Designing a minibinder against a Clostridium phosphoesterase

The surface this binder covers on its target, a phosphoesterase from Clostridium, is a helical stretch rich in aromatic side chains, edged by polar and acidic residues from nearby loops and strands. The binder has 67 residues and faces this patch mainly with its first two helices. All structures and binding effects described here are computed, and none has been measured.

Target sequence: MKIGVLSDSHGNVTSIERAIKALEECNIIYHLGDYIRDLKLIKDRLGLPMIAIRGNCDLHSEGIKEVVERVEGVNIFLTHGDRYDVKFNLFKLRYKAMETNSSLVLYGHTHIGKIEKEEGIYYVNPGSVAEPRGSSKATIAIIEINEGVIKPELVEI

Starting binder: SRLEEEEAIFAEARRRLTLEQFVRFLKASLGEDVYTPSPESLSALSPEEQDRVLAEMERKWRERVAQ

The predicted pose of the binder on its target:
Amino acid sequence: MKIGVLSDSHGNVTSIERAIKALEECNIIYHLGDYIRDLKLIKDRLGLPMIAIRGNCDLHSEGIKEVVERVEGVNIFLTHGDRYDVKFNLFKLRYKAMETNSSLVLYGHTHIGKIEKEEGIYYVNPGSVAEPRGSSKATIAIIEINEGVIKPELVEI
Amino acid sequence: SRLEEEEAIFAEARRRLTLEQFVRFLKASLGEDVYTPSPESLSALSPEEQDRVLAEMERKWRERVAQ
């Protein structure tokens, strides 16, 4: 199973088009918010199953704010991250990962791509497709899950 | 404040998580430079000894946060 993860695309069509090229070999797409309506272009091009998480800038969306997905025996917690103060630290996400028995946590909001592993749990921020911050690049995450083994990767677009 | 919210989450974690989950939460929160016993070694202790070990880990967490 290959999962494409993107976040914080902010309506930037040029950046979304570049992300689409990196997503072509994925089996499912997760968009972690800001703006989930950007998924329409991706859906029209790829026709893949999709999950969208409402971000803090998704004012018109009635989408879900967080969810636990199960893929090949792995519980995955999906959030935009704004409700968990991820710009300051991951303390609240750590508790949530334990509470949901998740081995993979996907969050955005910071616009900084990052992969961390703590106590057997991956915390993956795909970064921003459109508006990377600091010295970071515009990125997505590609996550392979095979028989419970998780292999995350950041991909520059 | 974030500090008050983190204290509340820590208290909730102590109360609601299993021993294994709580030890993993503590190890992630304290970092690798602070010794934390394995869930296996803790479960072999009496309940009183478990409480003493967990109270010491909580004290170390409070010291770290206070800095």
């Amino acid at each position: 199973m290959k999962i494409g993860v993107l976040s914080d695309s902010h309506g930037n069509v040029t950046s979304i088009e570049r992300a689409i090229k990196a997503l072509e070999e994925c089996n499912i797409i997760y968009h972690l918010g800001d703006y989930i309506r950007d998924l329409k272009l991706i859906k029209d091009r790829l026709g893949l199953p999709m999950i969208a998480i409402r971000g803090n800038c998704d004012l018109h969306s009635e989408g879900i704010k967080e969810v636990v997905e199960r893929v090949e025996g792995v519980n995955i917690f999906l959030t935009h991250g704004d409700r968990y103060d991820v710009k300051f630290n991951l303390f609240k996400l750590r508790y949530k990962a334990m509470e949901t028995n998740s081995s993979l946590v996907l969050y955005g909001h910071t616009h900084i791509g990052k992969i961390e592993k703590e106590e057997g749990i991956y915390y993956v921020n795909p970064g921003s497709v459109a508006e990377p911050r600091g010295s970071s690049k515009a990125t997505i995450a590609i996550i392979e899950i095979n028989e419970g083994v998780i292999k995350p990767e950041l991909v520059e677009i | 404040s974030r500090l008050e919210e983190e204290e509340a989450i820590f208290a909730e974690a102590r109360r609601r998580l299993t021993l294994e989950q709580f030890v993993r939460f503590l190890k992630a929160s304290l970092g690798e430079d602070v010794y934390t016993p394995s869930p296996e070694s803790l479960s072999a202790l009496s309940p009183e000894e478990q409480d003493r070990v967990l109270a010491e880990m909580e004290r170390k967490w409070r010291e770290r946060v206070a800095q």

The target's helical residues F88, F91, K92, R94, Y95, M98 and E99 form the patch, with D85, N89, N101 and E119 in loops around it. Each trial makes one or more replacements in the incumbent, the best design so far, and is compared with it. Replacements are always in the binder.

What happens with E6->Y/A13->K, both in helix 1? Affinity is expected to fall sharply. E6 hydrogen-bonds to the target's N89 and lies against its F91, while A13 touches its Y95. The variant cannot be placed reliably on the target, so its contacts are unknown and either replacement could be responsible.

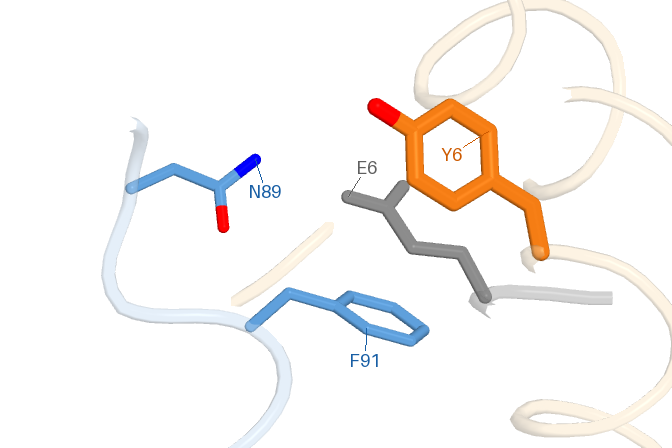
E6->Y overlaid on the earlier pose near N89 and F91, with the old side chain gray, the new one orange and target residues blue. These views use one predicted model apiece and draw its polar contacts as dashes; the description keeps to bonds found in a majority of the models.

How does A13->L fare alone? It is expected to reduce affinity greatly. Alanine's methyl group rests on the target's Y95, and with leucine no dependable binding pose emerges. Both side chains are nonpolar, so the likely problem is too little room.

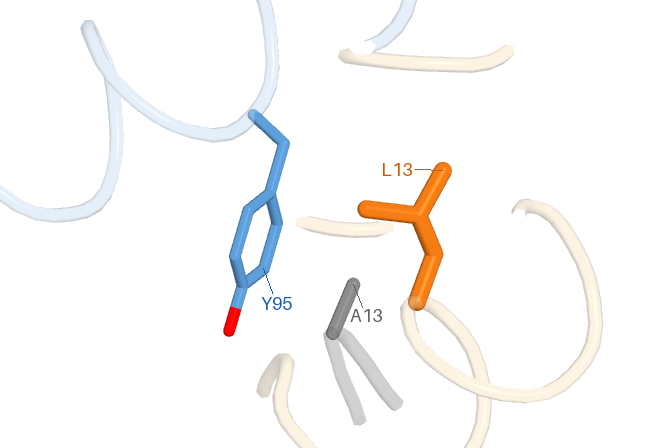
A13->L beside the target's Y95.

What about A13->E? A large loss of affinity is expected, and the binder's position again becomes uncertain. Glutamate differs chemically from leucine but also outgrows alanine, which supports the idea of a tight space against the target's Y95.

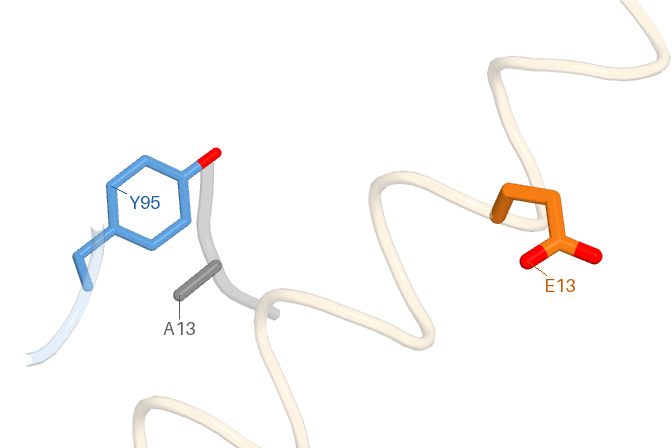
A13->E overlaid on the earlier pose beside the target's Y95.

What comes of I9->T/E32->P, in helix 1 and a loop? The pair is expected to enhance affinity and is carried forward. Threonine, smaller than isoleucine but also branched, touches the same target residues, F91, K92 and Y95. Position 32 has no lasting target contact before or after. Proline may stiffen its loop, but the contacts do not explain the gain or assign it to either replacement.

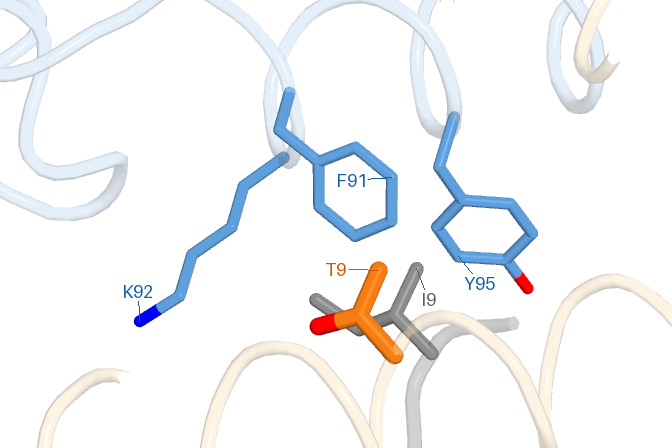
I9->T with the target's F91, K92 and Y95.

How does helix 2 respond to Q21->M/R24->K? Expected affinity drops steeply. Q21 hydrogen-bonds to the target's M98 backbone and N101, and R24 to its E119 backbone. Both new side chains still touch M98, but those bonds vanish. Methionine lacks glutamine's amide and lysine lacks arginine's broad guanidinium group, so the lost bonds are a plausible cause.

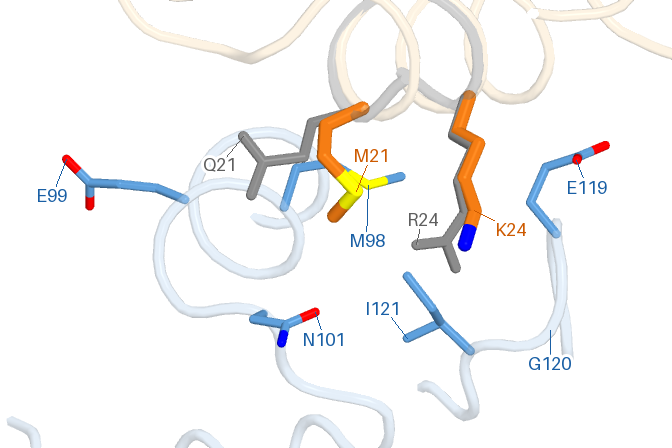
Q21->M/R24->K near the target's M98, N101 and E119.

What does A13->G/F25->H do across the two helices? It is expected to weaken binding severely, and the modelled complex becomes unreliable. Glycine removes the methyl group facing the target's Y95 and tends to loosen helices. Histidine puts a smaller, polar ring where F25 nestles against the target's F91, R94 and Y95. Either could account for the loss.

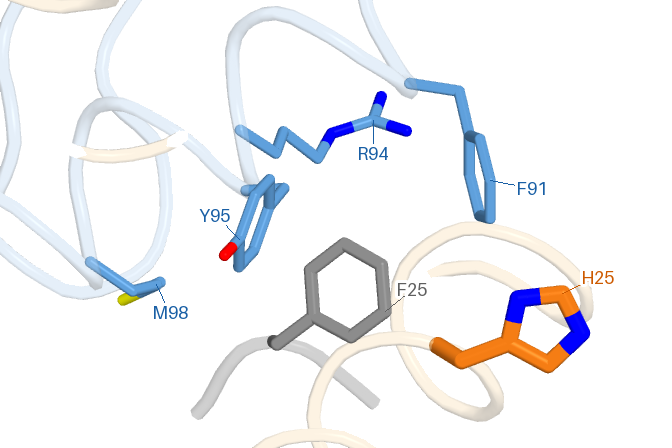
F25->H overlaid on the earlier pose among the target's F91, R94, Y95 and M98.

Where does R16->N/K27->D leave the design? It is expected to have much lower affinity. In helix 1, the salt bridge from R16 to the target's E99 gives way to a hydrogen bond from asparagine to its Y95. In helix 2, position 27 still touches the target's E119, but now sets one negative charge beside another. Stripping positive charge from this acidic edge probably hurts.

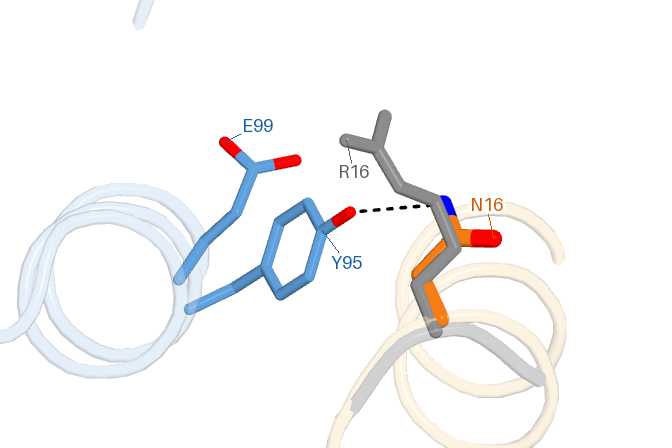
R16->N with the target's Y95 and E99.

What follows from E6->Q/R24->E? The pair is expected to reduce affinity substantially, and no trustworthy pose is found. Glutamine keeps the shape of E6, by the target's N89 and F91, but drops its charge. Glutamate at 24 cannot donate arginine's hydrogen bond to the target's E119 backbone and may be repelled by that acidic residue. The two effects cannot be separated.

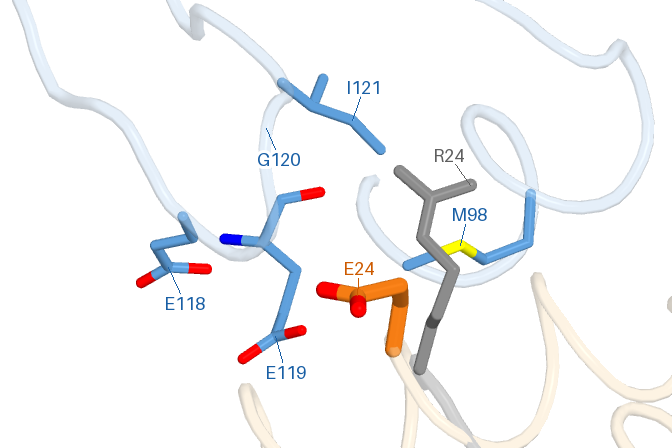
R24->E overlaid on the earlier pose near the target's M98, E118 and E119.

How about E12->M/L17->S, in helix 1 and the following loop? Binding is expected to be far weaker, with the binder's placement in doubt. E12 touches and hydrogen-bonds to the target's Y95, and L17 covers its Y95, M98 and E99. Methionine is a poor hydrogen-bond partner and serine offers little nonpolar surface, so both may loosen the hold on Y95.

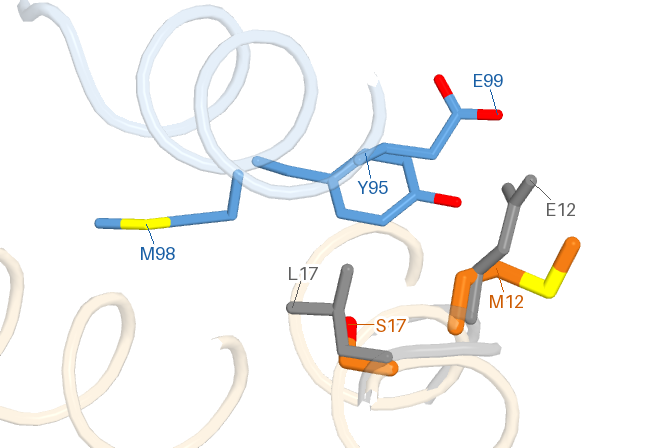
E12->M/L17->S overlaid on the earlier pose near the target's Y95, M98 and E99.

What is the effect of K27->R/Y35->P, in helix 2 and a loop? Affinity is expected to rise, and this variant becomes the incumbent. Lysine only touches the target's E119, whereas arginine adds a salt bridge, and the binder's R24 now leans on E119 too. Position 35 makes no persistent target contact either way. The salt bridge is an appealing explanation, though proline may contribute.

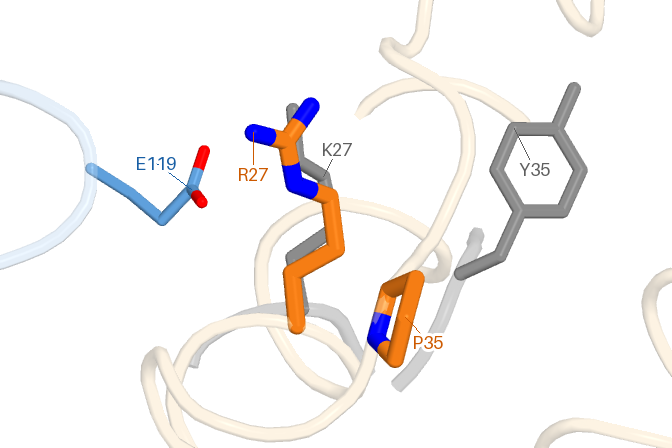
K27->R/Y35->P, with the target's E119.

How does E6->A/F25->R/R27->G compare? It is expected to reduce affinity drastically, and the model cannot settle on a pose. Alanine cannot make the bond from E6 to the target's N89, and glycine cannot form the salt bridge to its E119. Arginine at 25 also brings positive charge into a largely nonpolar site beside the target's R94. Any of these could matter.

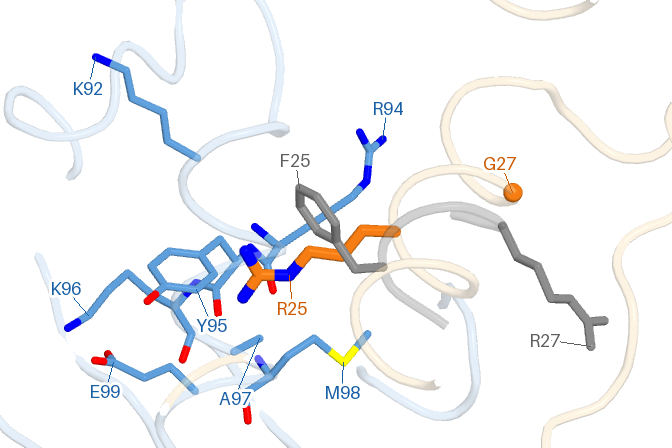
F25->R/R27->G overlaid on the earlier pose near the target's R94, Y95 and M98.

What results from A13->Y/Q21->I? A major drop in affinity is expected, with no credible arrangement of the complex. Tyrosine is far bulkier than the alanine facing the target's Y95, consistent with crowding at position 13. Isoleucine cannot supply the hydrogen bonds from Q21 to the target's M98 backbone and N101, which may add to the loss.

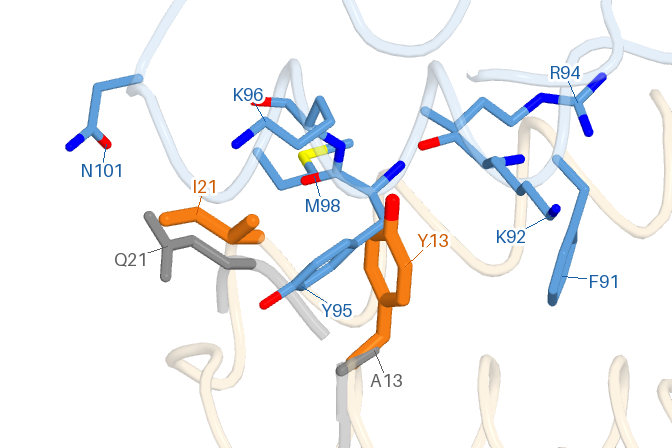
A13->Y/Q21->I overlaid on the earlier pose near the target's Y95, M98 and N101.

What does R2->I/S29->Q bring to helices 1 and 2? The pair is expected to reduce affinity. Isoleucine touches the target's F88 as arginine does, while glutamine keeps serine's contact with its F91 and adds a hydrogen bond to its R94. These contacts do not explain the decline, and an extra hydrogen bond evidently does not guarantee a better design.

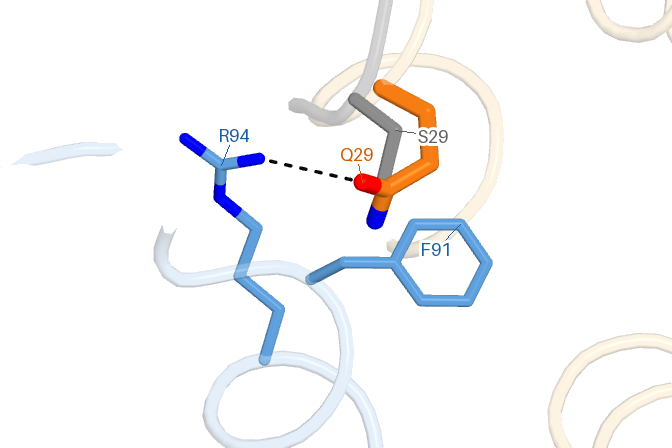
S29->Q with the target's F91 and R94.

How does F10->A/L17->N/Q21->M turn out? Expected affinity falls a long way, and the pose is unresolved. Alanine removes the helix 1 ring that meets the target's F91. Asparagine makes position 17 polar where leucine covers the target's Y95 and M98, and methionine again removes the amide at 21. The loss cannot be pinned on any one of them.

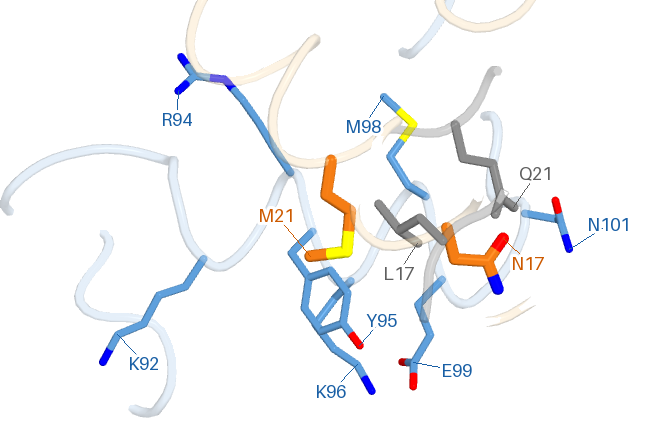
L17->N/Q21->M overlaid on the earlier pose near the target's Y95, M98, E99 and N101.

And F10->L by itself? It is expected to enhance affinity, and the incumbent takes it on. Phenylalanine lies against the target's F91, whereas leucine only grazes it, so an aromatic ring is not required here. Leucine may suit the helix or let neighboring residues settle better, but the contacts alone do not account for the gain.

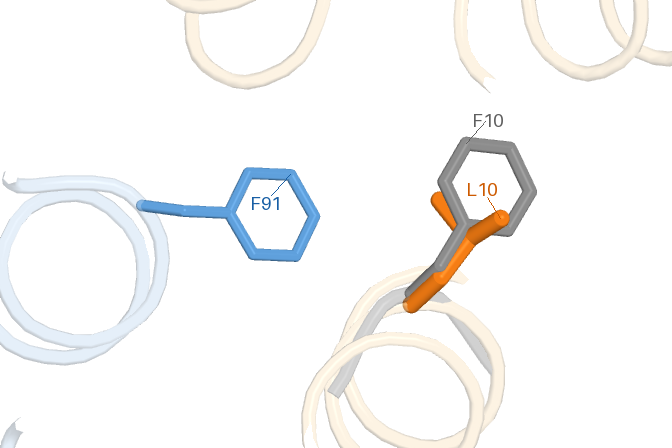
F10->L beside the target's F91.

What happens with E12->A/R27->Y? Affinity is expected to be greatly reduced. Alanine still touches the target's Y95 but loses the hydrogen bond, and tyrosine still touches its E119 but loses the salt bridge. Simple contact appears to be a poor substitute for these polar interactions, though their separate shares are unknown.

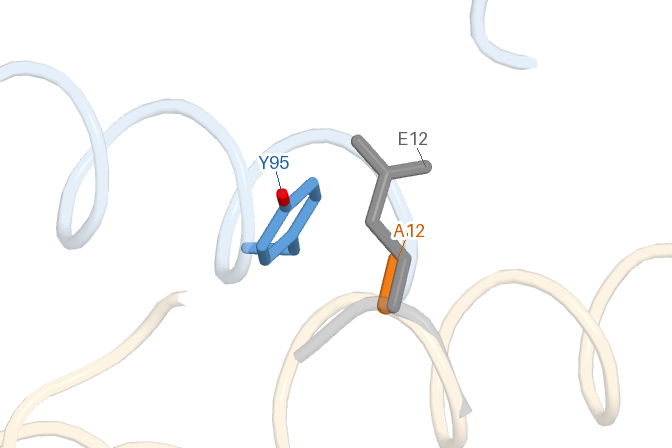
E12->A beside the target's Y95.

What comes of E6->R/Q21->V/F25->V? The combination is expected to cut affinity heavily, and its binding geometry is uncertain. Arginine reverses the charge next to the target's N89. Valine at 21 has no side-chain group to bond with its M98 backbone or N101, and valine at 25 probably underfills the space by its F91, R94 and Y95. Each is a possible cause.

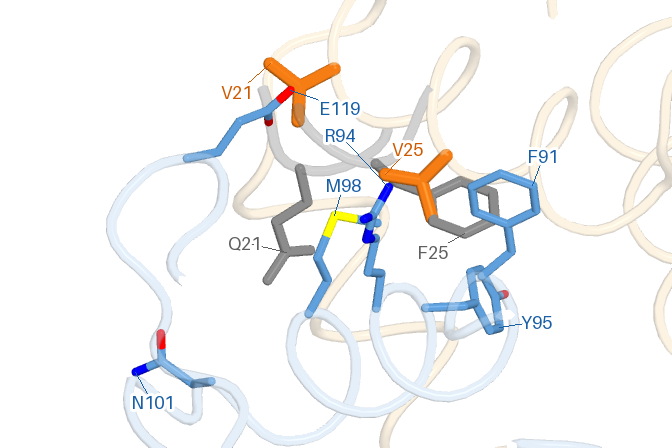
Q21->V/F25->V overlaid on the earlier pose near the target's F91, R94, Y95, M98 and N101.

How does E7->F/T18->S/V23->Y fare, in helix 1, the following loop and helix 2? It is expected to enhance affinity and replaces the incumbent. None of these positions holds a steady contact with the target, before or after. The new side chains might improve the binder's own packing or shape, but the interface contacts offer no explanation.

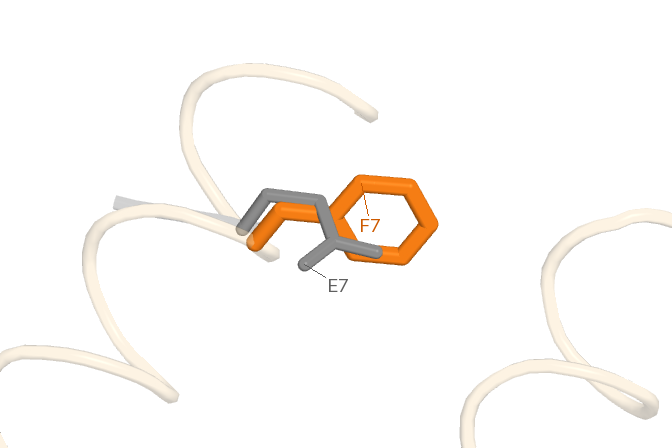
E7->F, with no target residue close enough to be drawn.

That variant is the best overall, carrying E7->F/I9->T/F10->L/T18->S/V23->Y/K27->R/E32->P/Y35->P. Its interface is modelled with confidence, and it is expected to bind far more strongly than the starting design.

Final binder: SRLEEEFATLAEARRRLSLEQFYRFLRASLGPDVPTPSPESLSALSPEEQDRVLAEMERKWRERVAQ

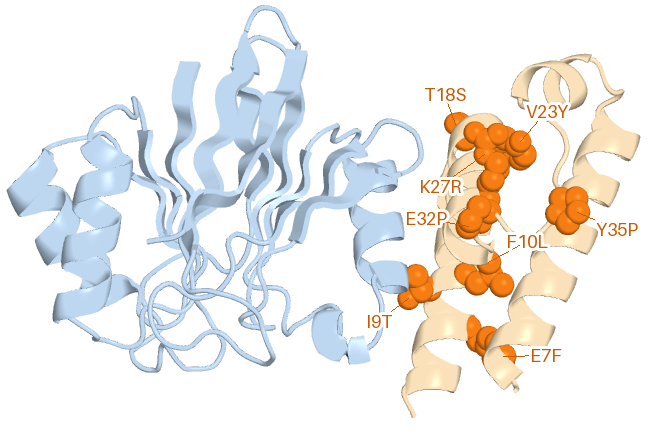
The final complex, with the target pale blue, the binder pale orange and side chains that differ from the start as orange spheres.

At the center of this target, the predictions favor close, largely nonpolar cover over F91, Y95 and M98. The binder supplies it with an aromatic F25, a hydrophobic L17 and a small A13, supported by T9 and W61. Leucine is preferred to phenylalanine at binder position 10.

Around that center, the predictions favor matched polar partners. The binder's E6 hydrogen-bonds to the target's N89, E12 to Y95, Q21 to the M98 backbone and N101, and S29 to R94, while E5 pairs with K92. The acidic edge suits arginine, with the binder's R16 facing E99 and its R24 and R27 facing E119.

The predictions argue most directly against enlarging binder position 13. On the evidence of combined replacements, they also disfavor small or polar side chains at 17 and 25, acids near the target's E119, and giving up the hydrogen bonds at 6, 12, 21 and 24. The favored designs keep these anchors and vary the positions around and behind them.